# Designing a minibinder for a helix-turn-helix protein

The target is a helix-turn-helix domain-containing protein from Gammaproteobacteria.

Target sequence: MTFNDWVDDVGGIKPAADLLGEKPRSVRSWYHAERAPRQRSAKNIIEKSGYRVDWSGIYQPIETARVKAEAPA

Starting binder: MKVTPESLKEKTKEEFKKLREKYSKIFSEEELLAVAFARVLNSFPEFKEKFSQRELMDIVMELFAELEKEQQ

Backbone model:
Amino acid sequence: MTFNDWVDDVGGIKPAADLLGEKPRSVRSWYHAERAPRQRSAKNIIEKSGYRVDWSGIYQPIETARVKAEAPA
Amino acid sequence: MKVTPESLKEKTKEEFKKLREKYSKIFSEEELLAVAFARVLNSFPEFKEKFSQRELMDIVMELFAELEKEQQ
Repeated sequence: MTFNDWVDDVGGIKPAADLLGEKPRSVRSWYHAERAPRQRSAKNIIEKSGYRVDWSGIYQPIETARVKAEAPA
Repeated sequence: MKVTPESLKEKTKEEFKKLREKYSKIFSEEELLAVAFARVLNSFPEFKEKFSQRELMDIVMELFAELEKEQQ
């Protein structure tokens, strides 16, 4: 599943941040594709989700969003 | 192609180079590697069939360590 799906499943950004031991601001930035998580944060997300989130579920949505935002018309 | 940790790393490095040529303005080197690995897993589902998520994690962390060493 994607990171965003998992965040929604656990009740939103704040509950997800508590489960991950991450700052709510960091989780918000990843959720909105403002920043990509570092490799250590990605590992933590995957492990804390019980391996429900996978590597592609973190980075593919972020790639898509950032490519769209950076491409002029 | 053989499904091995080495071939997964090779495929990821190939994709990383392509992405770097195309997206270096959008993504950092670390981000390019992360995206490259994600693309390879999506394109070659046999890696996910053979390796556990933990094994896949170990493989990508080796790649990140290699990238960090090259940047020194």

All structures and binding effects described here are predicted by computer, not measured in a laboratory.

## The binder's helix 4

Q: What does Q53P do? The binder's Gln53 hydrogen-bonds to the backbone of target Tyr51 and rests against both Tyr51 and Asp54.

A: Predicted affinity is about the same, so the starting binder remains the working design. Proline still touches Tyr51 but loses the other contacts, which suggests they add little here.

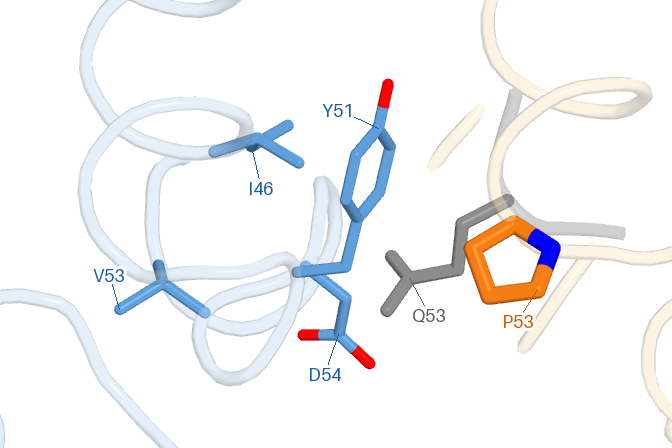
Q53P beside target Tyr51 and Asp54, with the old side chain in gray, the new one in orange and target residues in blue. Throughout, dashed lines are the polar contacts of just the one model drawn; only those that persist from model to model count as bonds in the text.

Q: How do V60I and F64I fare together? Binder Val60 and Phe64 both touch target Trp55, and Phe64 also meets target Gln39.

A: Predicted binding is weaker, and the pair is dropped. Ile60 still touches Trp55, but Ile64 reaches only Gln39. Lost packing between aromatic rings is a plausible cause, though the step does not separate the mutations.

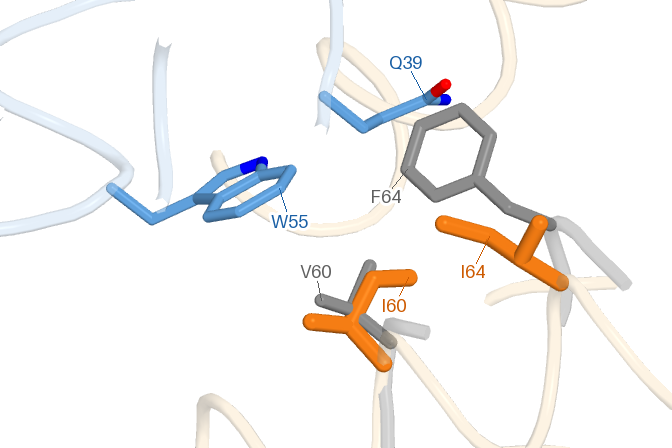
V60I and F64I with target Gln39 and Trp55.

## The binder's helix 2

Q: What comes of A38V, R39Y and M61V? Binder Ala38 touches target Ser56 and makes a backbone hydrogen bond to it, Arg39 forms a salt bridge with target Glu63, and Met61, on helix 4, meets target Gln39 and Lys43.

A: Predicted affinity hardly moves, and none is kept. Val38 loses the hydrogen bond but adds contact with target Trp55 and Gln60, Tyr39 hydrogen-bonds to Glu63, and Val61 only grazes its neighbors. Gains and losses may cancel.

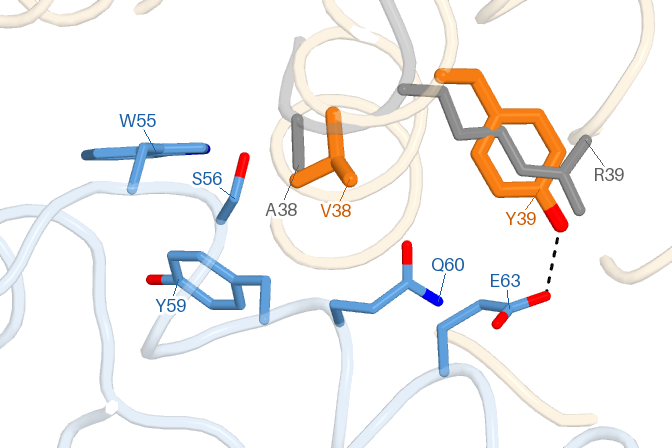
A38V and R39Y near target Trp55, Ser56, Gln60 and Glu63.

Q: Binder Glu31 lies against target Ala36 and forms a salt bridge with target Arg66. What happens with E31T?

A: Predicted affinity increases, and E31T joins the working design. Threonine keeps the Ala36 contact without the salt bridge, while binder Glu30 gains packing against target Gln39 and Val35 against target Tyr59. A compact, neutral side chain may let the helix settle more snugly.

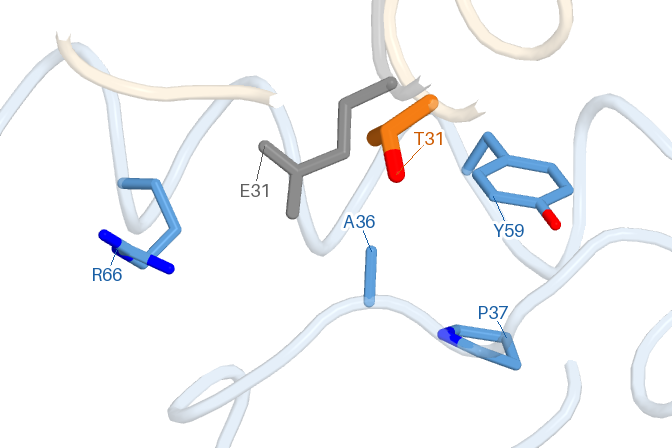
E31T among target Ala36, Tyr59 and Arg66.

Q: What about N42S, where binder Asn42 hydrogen-bonds to target Ser56 and Gln60?

A: Predicted binding is essentially unchanged, so Asn42 stays. Serine bonds only to Gln60, suggesting that the link to Ser56 is dispensable.

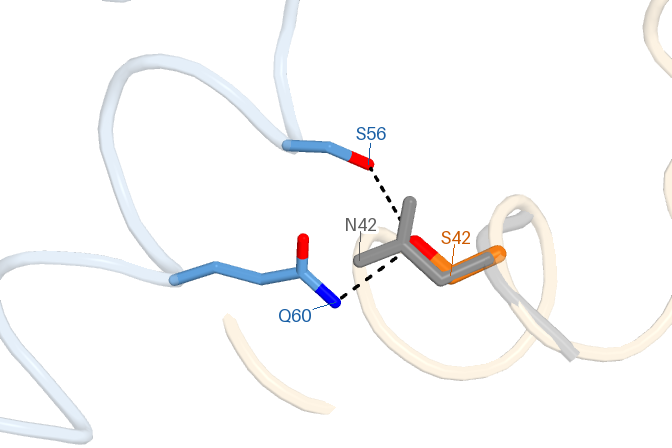
N42S facing target Ser56 and Gln60.

Q: Binder Val35 sits against target Tyr59 and Glu63. What is the effect of V35M?

A: Predicted binding is stronger, and the mutation is carried forward. Methionine keeps both contacts and also reaches target Ile62, although binder Phe27 loses touch with Glu63. The longer, flexible side chain probably covers hydrophobic surface beyond valine's reach.

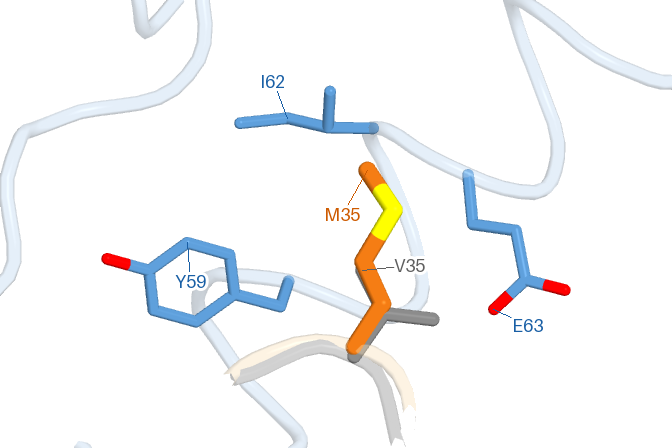
V35M with target Tyr59, Ile62 and Glu63.

## The target's Trp55 patch and its flanks

Q: How does the design respond to Y23R with F64L? Binder Tyr23, on helix 1, touches target Val67, while Phe64 lies against target Gln39 and Trp55.

A: Predicted affinity decreases sharply, and both are discarded. Arg23 still touches Val67, but Leu64 loses Trp55, as does binder Met57. Poorer coverage of the tryptophan may be responsible, though a charge beside the nonpolar Val67 could also contribute.

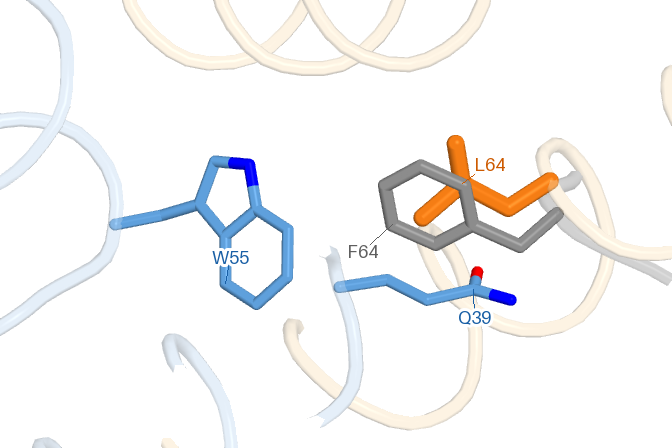
F64L beside target Gln39 and Trp55.

Q: What do E30K, M57F and M61P do together? Binder Glu30, on helix 2, touches target Arg38 and Gln39 and hydrogen-bonds to the latter's backbone. On helix 4, Met57 meets target Lys43, Ile46 and Trp55, and Met61 meets Lys43.

A: Predicted binding is far weaker, so the working design stands. Lys30 has only a backbone hydrogen bond to Gln39, Phe57 adds target Glu47, Pro61 makes no lasting contact, and binder Phe64 loses Trp55. Proline within a helix breaks its backbone hydrogen bonding and may distort helix 4, but any of the three could share the blame.

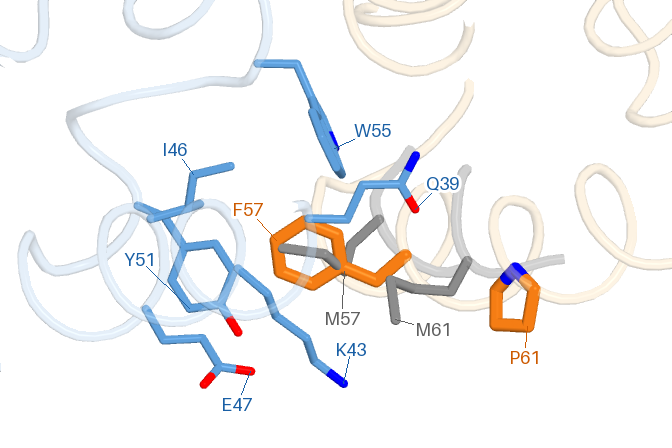
M57F and M61P near target Lys43, Ile46, Glu47 and Trp55.

Q: Binder Ala34, on helix 2, nestles against target Trp55 and Tyr59. What does A34G change?

A: Predicted affinity decreases, and alanine is retained. Glycine only brushes Tyr59, and binder Met35 loses target Ile62. Removing the methyl group probably leaves a gap and may loosen the helix.

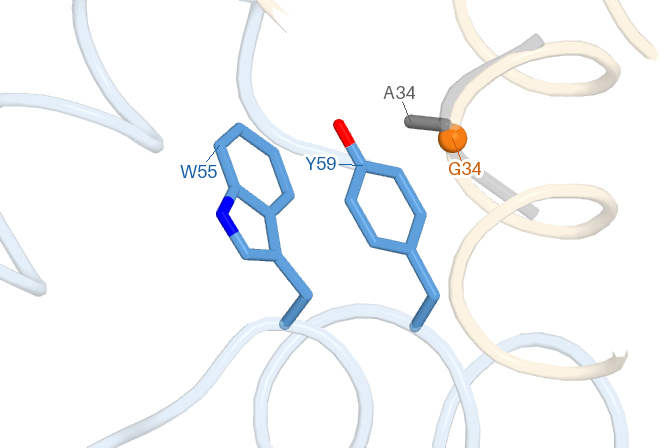
A34G with target Trp55 and Tyr59.

Q: What follows from S28D, at a binder loop serine with no stable contact to the target?

A: There is little change in predicted affinity, and Ser28 stays. Aspartate forms a salt bridge with target Arg38, while binder Arg39 loses packing against target Glu63. The new charge pair may earn little because water competes for both partners.

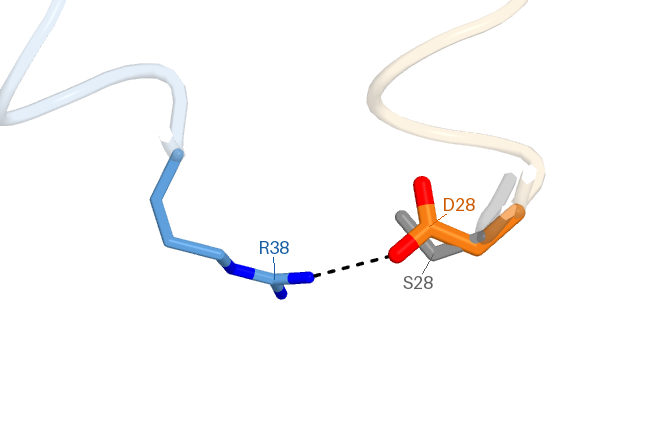
S28D next to target Arg38.

Q: How does A34S fare alongside M57I? Binder Ala34 touches target Trp55 and Tyr59, and Met57 touches target Lys43, Ile46 and Trp55.

A: Predicted binding holds about level, and neither is adopted. Both new residues keep those contacts, and Ser34 adds a hydrogen bond to target Gln39 and a backbone one to Trp55. Binder Met61 loses Lys43 and Phe64 loses Trp55, perhaps offsetting the gains.

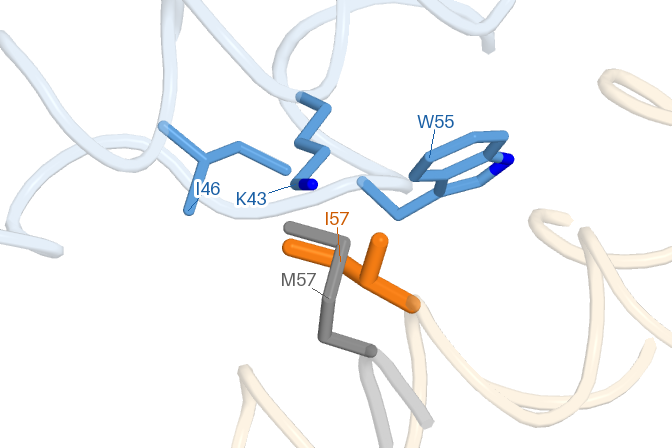
M57I among target Lys43, Ile46 and Trp55.

Q: And A34S alone, replacing the same binder alanine beside target Trp55 and Tyr59?

A: This step gives weaker predicted binding and is set aside. Serine touches both rings but makes no hydrogen bond to the target, so its hydroxyl may be buried without a partner. M57I apparently compensates in the previous step, possibly by letting those bonds form.

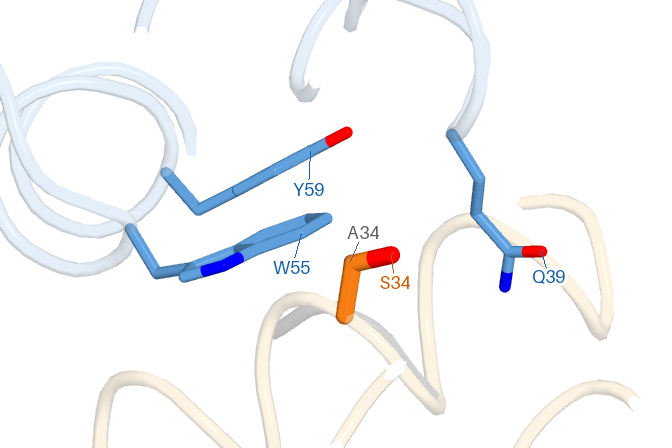
A34S near target Gln39, Trp55 and Tyr59.

Q: What does F64M do, given that binder Phe64 rests on target Gln39 and Trp55?

A: Predicted affinity decreases greatly, so Phe64 remains. Methionine loses Trp55 and scarcely reaches Gln39. This step isolates position 64, and since isoleucine and leucine also miss Trp55, the aromatic ring seems to supply a fit that hydrophobicity alone does not.

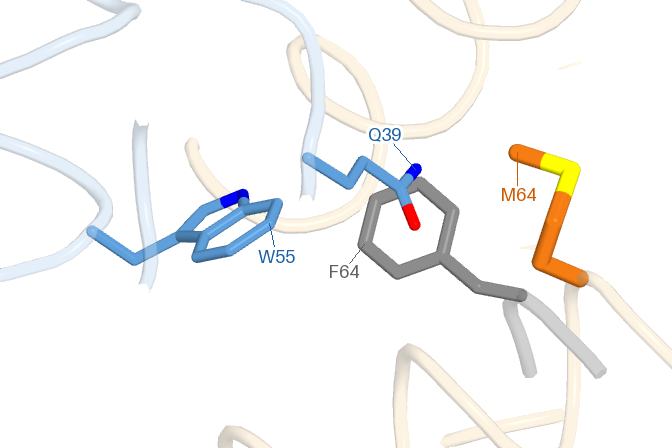
F64M with target Gln39 and Trp55.

## Contacts with the target's Tyr51, Trp55 and Val67

Q: What results from E46Q, R54E and V60M? Binder Glu46, on helix 3, has no regular partner on the target. On helix 4, Arg54 skims target Tyr51 and Val60 touches target Trp55.

A: Predicted affinity increases, and all three enter the working design. Gln46 stays free, Glu54 settles against Tyr51, and Met60 keeps Trp55. Binder Glu30 and Glu68 gain hydrogen bonds to target Gln39, and Gln53 gains one to the Tyr51 backbone, while Ala34 loses Trp55. Methionine may fit the tryptophan better, or the altered charges may help, but no single mutation can be credited.

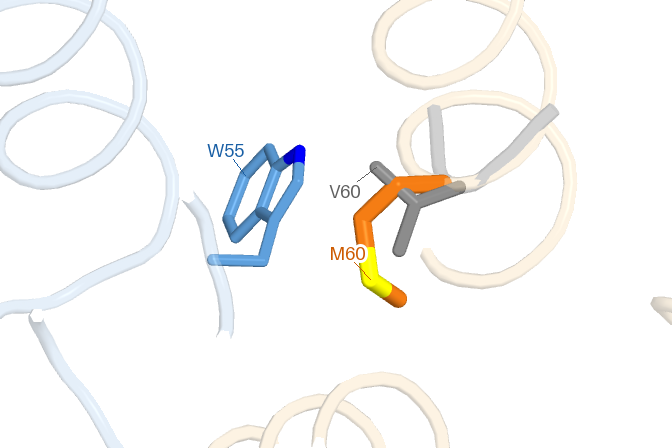
V60M beside target Trp55.

Q: What happens when Y23L is paired with Q53P? Binder Tyr23 touches target Val67, and Gln53 touches target Tyr51 and hydrogen-bonds to its backbone.

A: Predicted binding is stronger, and both are kept. Leu23 meets Val67, and Pro53 meets Tyr51 without the hydrogen bond, so the contacts do not explain the gain. Q53P alone makes little difference in the first step, which hints at leucine suiting the nonpolar valine, but the surrounding design now differs.

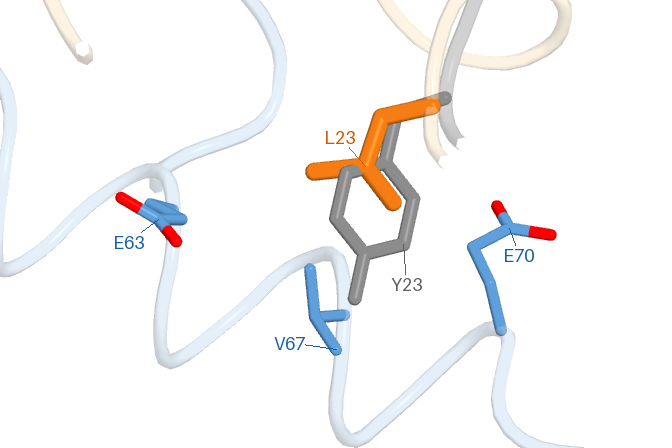
Y23L near target Glu63, Val67 and Glu70.

Q: Binder Glu54 leans on target Tyr51. What is the effect of E54K?

A: Predicted affinity stays much the same, and Glu54 is retained. Lysine makes only glancing contact with Tyr51, so neither that packing nor the sign of the charge appears to matter much.

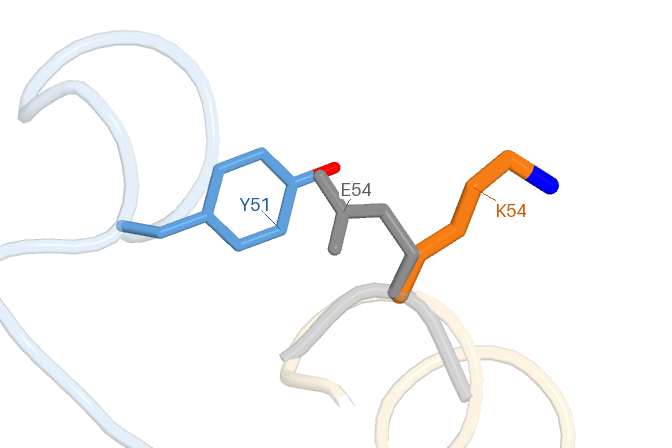
E54K next to target Tyr51.

## The whole interface

The best design carries Y23L, E31T, V35M, E46Q, Q53P, R54E and V60M. Its interface is modelled with confidence, and its predicted binding is far stronger than the starting binder's.

Final binder: MKVTPESLKEKTKEEFKKLREKLSKIFSEETLLAMAFARVLNSFPQFKEKFSPEELMDIMMELFAELEKEQQ

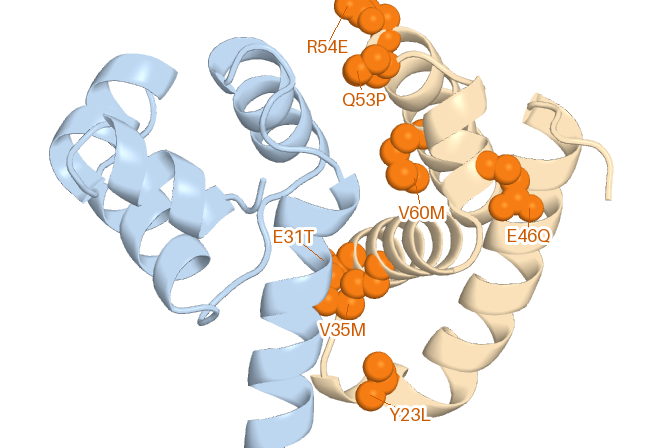
The final complex, with the target in pale blue, the binder in pale orange and side chains that differ from the start as orange spheres.

The predictions favor a binder that surrounds target Trp55 with nonpolar side chains, here Phe37, Met57, Met60 and the aromatic Phe64. Along the binder's helix 2, they favor a compact threonine at 31, alanine at 34 against target Tyr59, and a long methionine at 35 that reaches target Ile62. Binder Leu23 offers a nonpolar partner for target Val67.

Polar contacts border this core: binder Glu30 and Glu68 with target Gln39, Arg39 with target Glu63, Asn42 with target Ser56 and Gln60, and Lys48 with target Asp54. An extra salt bridge from position 28, however, brings no predicted gain.

The predictions argue against replacing the binder's Phe64 with an aliphatic side chain, putting glycine or an unpartnered hydroxyl at 34 and, less certainly, placing proline in the middle of helix 4.